# How an Antibody Fv Meets the Strands and Helix of a DUF4258 Domain

The surface covered by this binder is a mixed one. A helix runs along one side, strands form the rest, and a short loop leads off the end of the helix. Much of the surface is basic, with lysines, arginines and histidines set among greasy patches of valine, isoleucine, phenylalanine and methionine. The target is a DUF4258 domain-containing protein from an uncultured archaeon, and the sequence shown may be one domain of it. The binder is an antibody Fv, with a heavy-chain domain (VH) and a light-chain domain (VL).

Target sequence: MKIIFTNHAKVKFKILERHGFKITEDHIKETVENPASKTHGRKDRLIMQRPFDDTHMLRVICEVESNDNVKVIMFYPARRDRYEN

Starting binder, VH then VL: VH: QVQLVQSGAEVKKPGSSVKVSCKASGGNFRNYLISWVRQAPGQGLEWMGGIIVIADTANYAQKFQGRVTITADESTSTAYMELSSLRSEDTAVYYCARENIGDDDYSDPLDGHPDIWGQGTTVTVSS VL: QSALTQPASVSASPGQSITISCTGTSSDIGRDNFVSWYQQHPGKAPKLLIFDVSKRPSGVSHRFSGSKSGNTASLTISGLQAEDEADYYCSSFDSKVEVVFGTGTKVTVL

Predicted complex (target, then binder):
């Protein structure tokens, strides 16, 4: 399984760090490979999430390509009290 | 159709504070990064900071650190920017802009950039 | 932190093409591909024209195109029309990952 990041996704790491979220590619890979929750979104996209810190979930929106590559479309931290259940 | 509607023009005295509102409609506000950008008369655009609504976490340009507070209220779909210790050089039009960082409005690969702007709020600081 | 440098004004006749430069440093424009361009008509909010150097949002005319070489980004407007008369701003991120705008370019259609 290969995880592919768009240029826009790569910018997200910098933007989120500026907002105090040191989210790395490894955090994304852990969430994709070992999600605490996995649901289906629009356009055959998967929404995978995993606790990130005491107050936030990491949510990853991705597409699984025909060659089993996982393309990360979007990711962001979300409040656990609104997203964990 | 997503819209951002800002509060009306304000006239303020030096040393006071102003709080500008930015109400979102037509989409899912919690999925937004709301940025604040100002433009002094005859001048260019200047970024002040932004807030990731779903994370309830704001960040500020270094120039404004300590004077600006950016907040969001999910129950009213409204973001706020408060600028304190006002001076005459703070006279400007203040814009909010959204970037959709969530999954519910995703229809194109336009990610990570402000694509919807409010109409602007004129703040005049004078004695 | 210094704004990105743009020419103050550019003018051309209808149907001609113009190019607006946006010059920064290796710490912003030259660092990565996060360059945007905005159009602003008088009294109006900015409108996003180009993101990620060369990508157009849905609904933006293909007459607008963007590129980058080294520390300089460029916006090209082909087939210039009267409604293109506006101010144009580039933006990028600086070394502190703050948004930085260009100085702005007024486009006049003769």

Residues are numbered sequentially along each chain, not by an antibody scheme. All structures here are models, and whether an edit helped or hurt binding was likewise computed, never tested at the bench.

In the starting model, VH did most of the work. Its CDR-H2 ran along the target's H19, F21 and H56 and the strand from Y76 to R79, with I54 pairing backbone to backbone with R79. CDR-H3 reached H8, R42, R45, I61, I73 and M74. VL sat over the helix: D32 formed a salt bridge with K14, F34 and F93 rested on V11, and F93 also touched I15. This design was the first parent, the one against which each variant was compared until another replaced it.

## CDR-H3 and CDR-L1, over the strands and the helix

The first variant carried the VH edit D103L, in CDR-H3. Its predicted effect was neutral, so the parent stayed. D103 had rested against the target's I61, whereas L103 lay against Y76. VL F93 also picked up a contact with R18. One modest contact had replaced another, which may be why the greasier side chain brought no net gain.

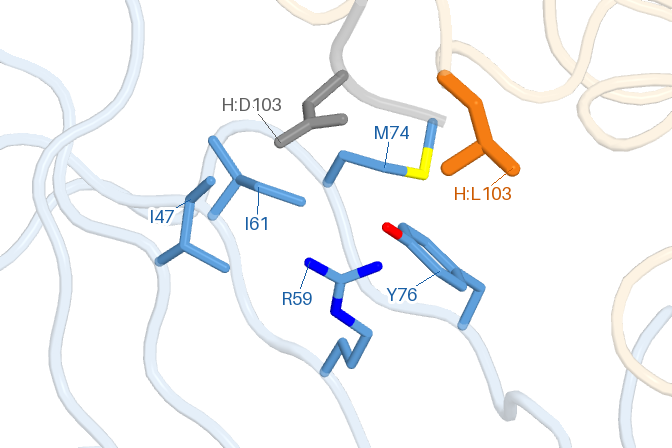
VH D103L, with the old side chain in gray, the new one in orange and target residues including I61 and Y76 in blue. In every panel, a dashed line is a polar contact in that particular model; the text follows the consensus of the predictions, so the two can differ.

The next variant tried D103M at the same VH position. It too ranked about level with the parent, which was kept. M103 also moved from I61 to Y76, but here the whole pose shifted. VH L33 gained H19 and D56 gained R79 and R82, while T57 lost H19 and N59 lost both R18 and H19. These gains and losses plausibly offset each other.

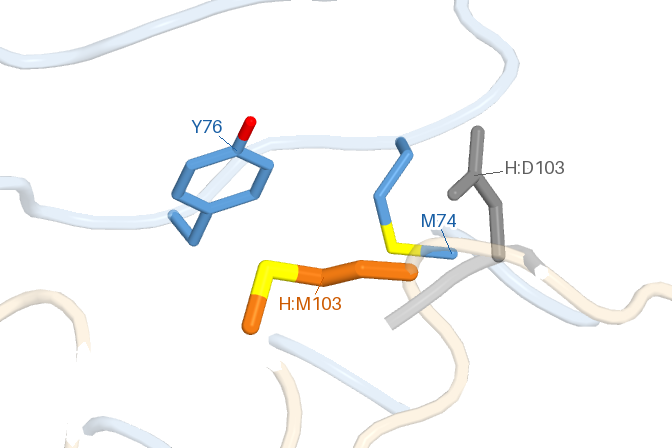
VH D103M beside target residues M74 and Y76, with the old binder laid onto the new pose.

In CDR-L1, the VL edit D32Q was predicted to be neutral, and the parent was unchanged. D32 had paired its negative charge with the target's K14. Q32, which is polar but uncharged, kept only a light touch there. The pose moved as well: VH L33 gained H19 as T57 lost it, and VL F93 exchanged V11 for R18. Losing a salt bridge might be expected to cost something, and the contacts do not clearly show what made up for it.

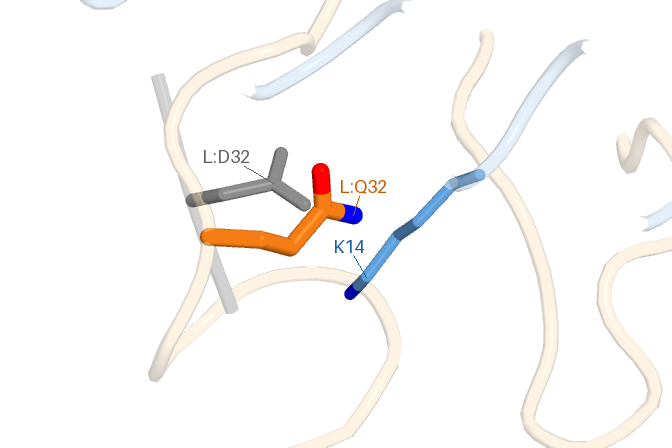
VL D32Q beside target residue K14.

## CDR-H2 and CDR-H3, side by side on the strands

The VH edit I54W put a large aromatic ring in the middle of CDR-H2. The modelled interaction became neither stronger nor weaker, and the parent stood. I54 had touched Y76, A78 and Y83 and paired through its backbone with R79; W54 lay against L16, F21 and P77 instead. T57 gained hydrogen bonds to H19 and the backbone of I101 gained one to K12, but A55 lost its backbone hydrogen bond to H56 and its contact with P77. The ring's new greasy contacts may simply have paid for the lost backbone pairing.

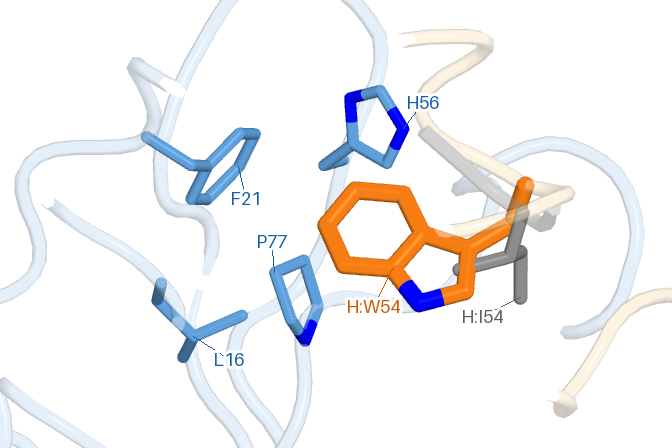
VH I54W beside target residues L16, F21, H56 and P77, with the old binder laid onto the new pose.

The VH edit Y106N, in CDR-H3, was also predicted to be neutral, leaving the parent in place. Y106 had rested on the target's R45 and I73, while the smaller N106 only grazed R42. Elsewhere, VH D56 gained R79, VL V97 gained R18, and VL F93 moved from V11 to R18; VH T57 lost H19. The new contacts with arginine may have compensated for the lost aromatic ring.

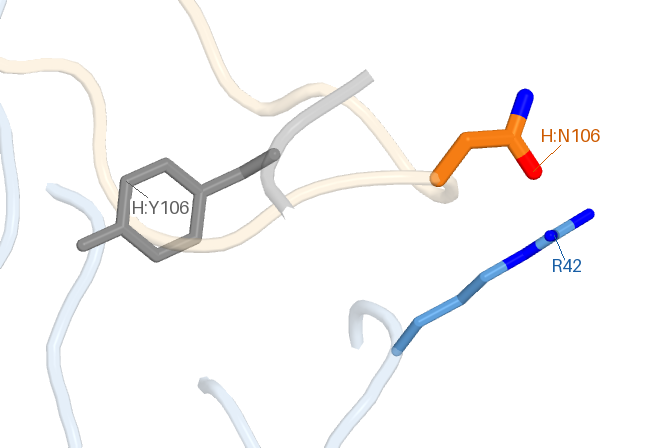
VH Y106N beside target residue R42, with the old binder laid onto the new pose.

Another variant joined that edit to one in CDR-L1: VH Y106N + VL F34L. The pair ranked level with the parent, which was not replaced. N106 now brushed R45, and L34 lost F34's contact with V11, leaving a light touch on K14. VH D56 gained R79 and VL V97 gained R18, but VH D111 lost H8 and VL F93 lost V11. Since Y106N alone had also been neutral, adding F34L made no evident difference in this setting.

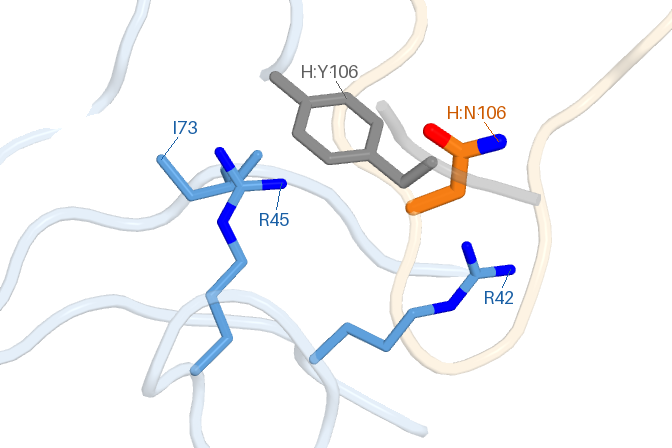
VH Y106N, from the variant that also carried VL F34L, beside target residues R42, R45 and I73.

## CDR-L2 and CDR-L1, above the helix

The VL edit D52E, in CDR-L2, lengthened an acidic side chain by one carbon. It was predicted to be beneficial, and this variant became the new parent. The edited residue made little direct contact either way: D52 lay near the target's H8, and E52 near V11. The pose shifted, however. VH L33 gained H19, T57 traded its contact with H19 for a hydrogen bond to H56, and E99 formed a salt bridge with R18. D103 lost I61 and VL F93 lost V11. The new pairing of opposite charges may have helped, but the contacts do not show how the edit at position 52 produced it.

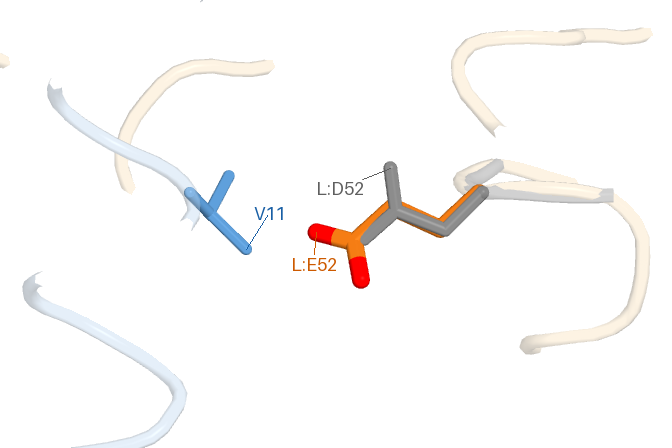
VL D52E beside target residue V11, with the old binder laid onto the new pose.

The VL edit F34G then removed a whole aromatic side chain from CDR-L1. Its predicted effect was neutral, and the D52E parent was retained. F34 had touched V11 and K14; G34 had no lasting contact with the target. As the pose moved, VH E99 switched its salt bridge from R18 to K12, N59 gained a hydrogen bond to R18, and I101 reached M74. L33 lost H19 and T57 lost its hydrogen bond to H56. The rearranged polar contacts may have covered the loss of the ring.

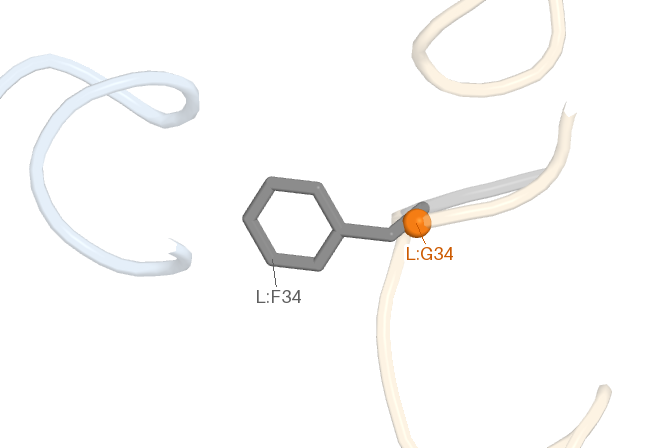
VL F34G, with the old binder laid onto the new pose and no target residue close enough to be drawn.

## CDR-H2, around F21 and H56

The VH edit T57I exchanged a small polar side chain for a greasy branched one. It was predicted to be deleterious, and the parent did not change. T57 had rested against F21 and formed a hydrogen bond to H56. I57 touched both residues but could not replace that hydrogen bond, since its side chain has no polar group. Its neighbour A55 also lost F21. The missing polar interaction is a likely part of the cost.

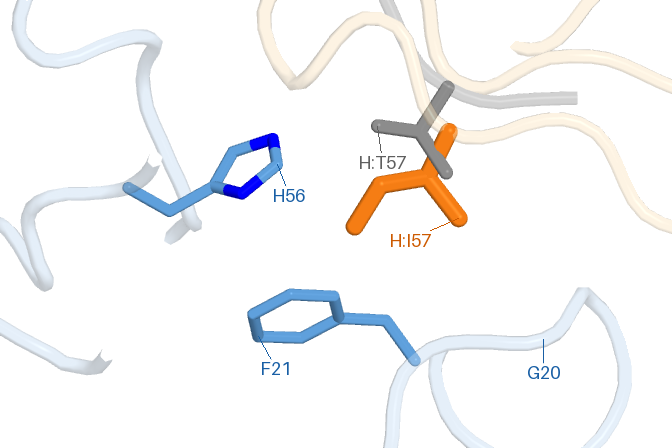
VH T57I beside target residues G20, F21 and H56.

The next variant combined two VH edits, A55K + Y106M. It ranked better than the parent and took its place. A55 had touched F21 and P77, with a backbone hydrogen bond to H56; K55 gave these up except for F21 and added G20. Y106 had rested on H8, I73 and M74, whereas M106 kept M74 and gained a backbone hydrogen bond to R45. The pose shifted, bringing R30 against R79 despite their like charges. I54 gained F21 but lost Y76, Y83 and its backbone pairing with R79. With both edits made at once, neither could be credited alone.

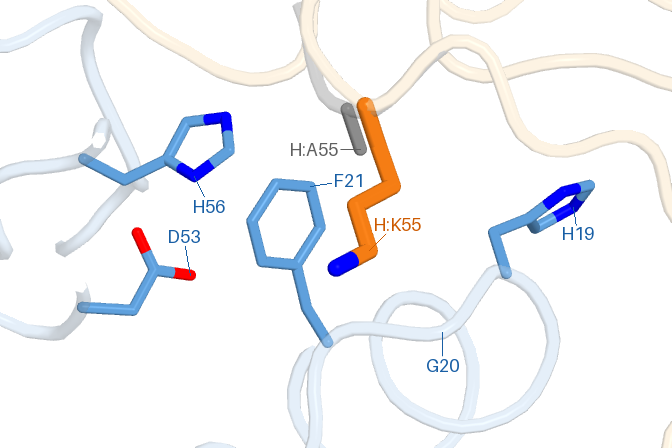
VH A55K, from the variant that also carried Y106M, beside target residues including G20, F21 and H56, with the old binder laid onto the new pose.

A further variant changed only position 55 of this parent, with the VH edit K55A. The predicted effect was negative, so K55 remained in the parent. Alanine restored the contacts with F21 and P77 and the backbone hydrogen bond to H56. I54 regained Y76 and its pairing with R79, and T57 gained F21. In exchange, K55's contact with G20, R30's with R79 and I54's with F21 disappeared. With M106 present in both designs, this comparison isolated a benefit from lysine. Its longer side chain, able to reach G20, may be the reason.

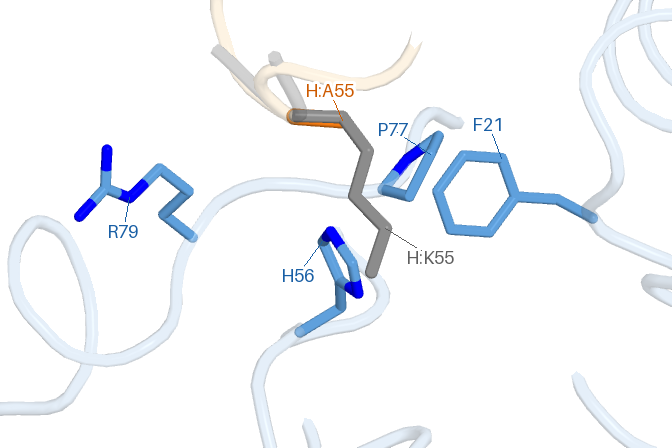
VH K55A beside target residues F21, H56, P77 and R79, with the old binder laid onto the new pose.

## CDR-L3 on the helix, and CDR-H2 again

The VL edit F93L, in CDR-L3, replaced an aromatic ring with a smaller aliphatic side chain. The modelled interaction got stronger, and this variant became the new parent. Both F93 and L93 rested on the target's I15, so the local contact was preserved. The gains were in VH: K55's side chain formed a hydrogen bond to the backbone of G20, while D104, through its backbone, and S107 each gained one to R45. Leucine's smaller size may have suited the site, although the contacts do not explain how the change carried over to VH.

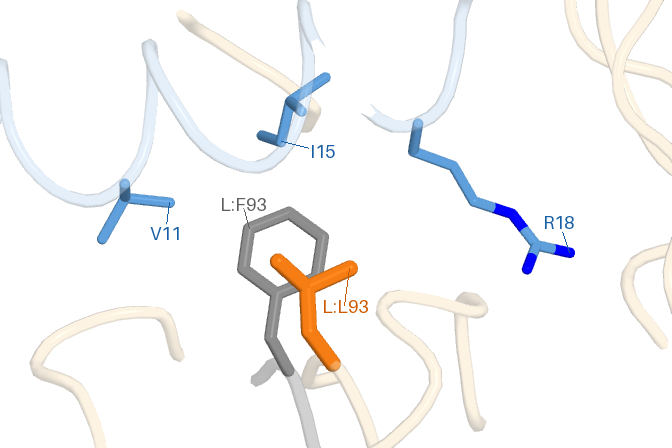
VL F93L beside target residues V11, I15 and R18.

K55A was then tried in VH on the new parent. It ranked far worse, and lysine was kept. A55 again touched F21 and P77, with a backbone hydrogen bond to H56, but K55's contacts with G20 were gone. I54 recovered Y76 and its backbone pairing with R79, and W47 gained R18. Meanwhile R30 lost its salt bridge with D81 and its place near R79, and I54 lost F21. As before, alanine was probably too short to replace what lysine did near G20.

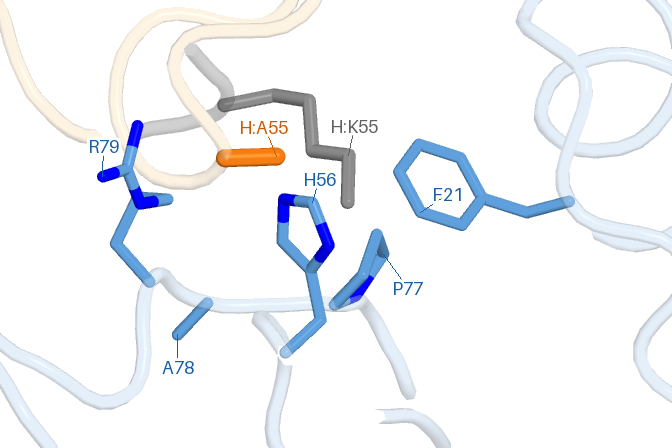
VH K55A on the later parent, beside target residues including F21, H56, P77 and R79, with the old binder laid onto the new pose.

## CDR-H1 and CDR-H3, around the edges of CDR-H2

Two VH edits were made together in L33F + I54V. This variant was predicted to be strongly deleterious, and the parent stayed. F33 still rested on H19, as L33 had. The greater change was at position 54: I54 had touched F21, H56, P77, A78 and R79 and made backbone hydrogen bonds to H56 and R79, whereas V54 had no steady contact. R30 lost D81 and I52 lost F21. New polar contacts from N59 and E99 to R18 and H19 did not make up the difference. The loss around position 54 is a plausible cause, but the edits were not separated.

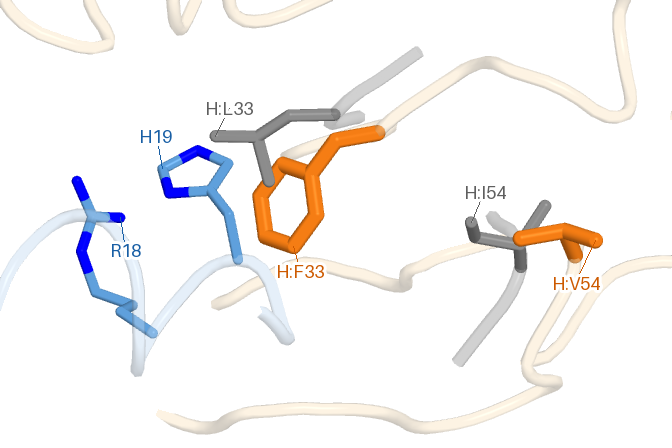
VH L33F and I54V beside target residues R18 and H19, with the old binder laid onto the new pose.

The VH edit P109F enlarged a side chain in CDR-H3. It was predicted to be neutral, and the parent was kept. P109 had rested on H8 and M74; F109 held both and added K12. The extra aromatic surface evidently brought no clear advantage, and the contacts do not say why.

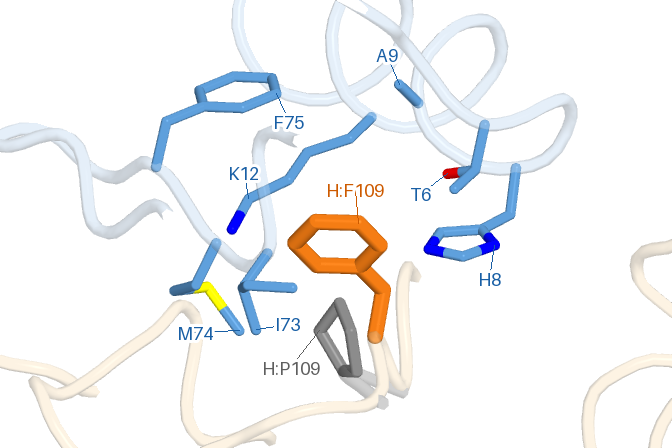
VH P109F beside target residues including H8, K12 and M74.

The variant N28Y + D104P, both edits in VH, ranked about the same as the parent, which remained. N28 had made no steady contact, while Y28 reached R82. D104 had formed a salt bridge with R59, hydrogen bonds to R45 and Y76, and a contact with I47. P104, with no charge to offer, kept only I47 and added I61. M106 lost M74 and S107 lost R45, but VH D111 and VL E52 each gained a hydrogen bond to H8. These new contacts may have balanced the losses, though the share due to each edit is unknown.

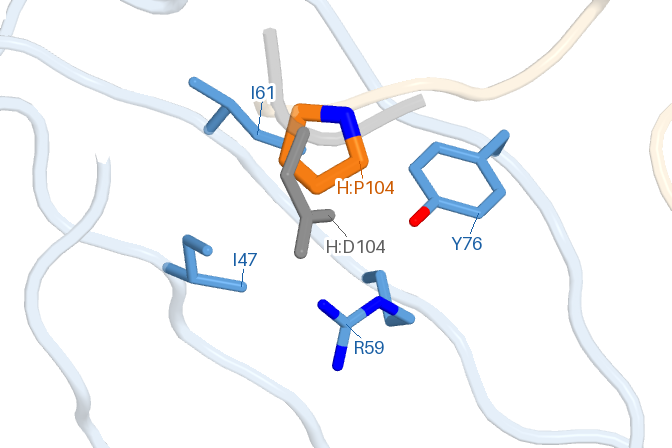
VH D104P, from the variant that also carried N28Y, beside target residues I47, R59, I61 and Y76.

The variant VH G102S + VL R31N touched both chains. Its predicted effect was strongly negative, and the parent was not replaced. G102 and S102 both made only faint contacts near Y76. R31 had sat near K14, a residue of like charge, and N31 made no steady contact. Elsewhere, I54 lost H56, K55 lost its hydrogen bond to G20, and I101 lost P77. Removing the repulsion between R31 and K14 might have been expected to help, so the contacts do not account for the size of the drop, nor do they show which edit caused it.

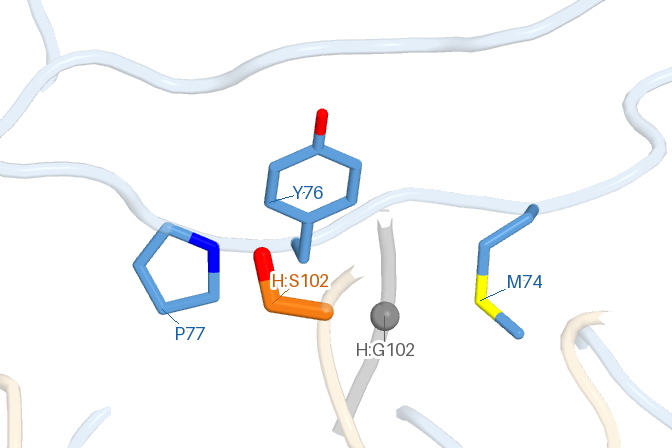
VH G102S, from the variant that also carried VL R31N, beside target residues M74, Y76 and P77.

The last variant carried the VH edit L33V, in CDR-H1. It was predicted to be neutral, so the parent stood. V33 still rested on H19. K55 exchanged its hydrogen bond to G20 for a contact with H56, and N59's contact with H19 became a hydrogen bond. Valine is only slightly smaller than leucine, which may be why so little changed.

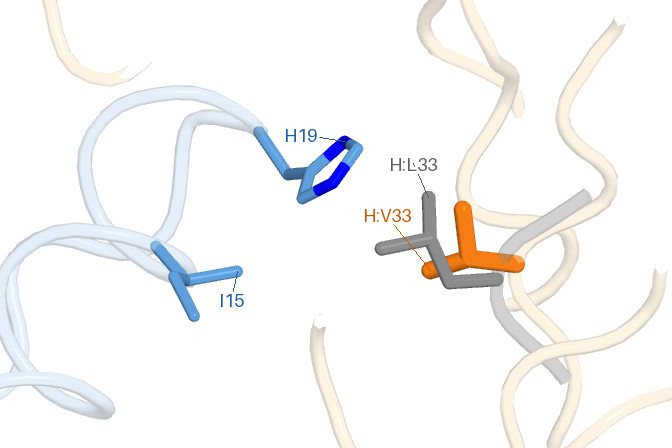
VH L33V beside target residues I15 and H19.

The best design overall was therefore the F93L variant, which carried A55K and Y106M in VH and D52E and F93L in VL. It was predicted to be far better than the starting binder.

Final binder, VH then VL: VH: QVQLVQSGAEVKKPGSSVKVSCKASGGNFRNYLISWVRQAPGQGLEWMGGIIVIKDTANYAQKFQGRVTITADESTSTAYMELSSLRSEDTAVYYCARENIGDDDMSDPLDGHPDIWGQGTTVTVSS VL: QSALTQPASVSASPGQSITISCTGTSSDIGRDNFVSWYQQHPGKAPKLLIFEVSKRPSGVSHRFSGSKSGNTASLTISGLQAEDEADYYCSSLDSKVEVVFGTGTKVTVL

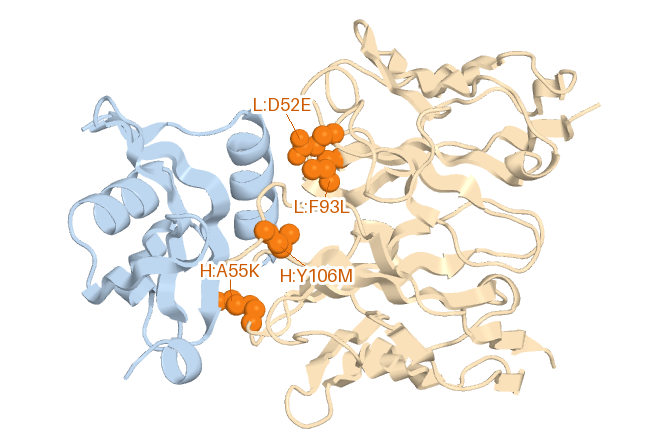
The whole final complex, with the target in pale blue, the binder in pale orange and the side chains that differ from the start as orange spheres.

## What this surface wants from a binder

The predictions placed the center of the interface in CDR-H2. At VH 55 they favored a long, basic lysine over alanine in two successive parents. Its reach to G20 and F21 seemed to matter more than its single hydrogen bond to G20, since L33V lost that bond at no predicted cost. At VH 57 they favored a small side chain capable of hydrogen bonding, and isoleucine was best avoided. At VH 54, isoleucine was the safe choice. Tryptophan was tolerated in the starting design, while valine failed only in company with L33F, so its own effect is uncertain. At VH 33, a modest aliphatic residue over H19 was enough.

On the helix, the predictions favored leucine over phenylalanine at VL 93, against I15, and glutamate over aspartate at VL 52. VL 34 tolerated the loss of its ring in the earlier parents.

CDR-H3 was more forgiving. VH 103 and 109 accepted greasy replacements without gain. VH 106 accepted asparagine in the starting design, and the value of methionine there was never separated from that of K55.

The target's many basic residues make acidic partners a sensible choice. In the final model, D104, D105 and D111 in VH paired with R59, R42 and K12, and D32 and E98 in VL with K14 and R18. Yet no single pair proved decisive: D32Q was neutral in the starting design, as was D104P alongside N28Y later on. Finally, the predictions advised caution with G102S and R31N, which were strongly unfavorable together and never tried apart.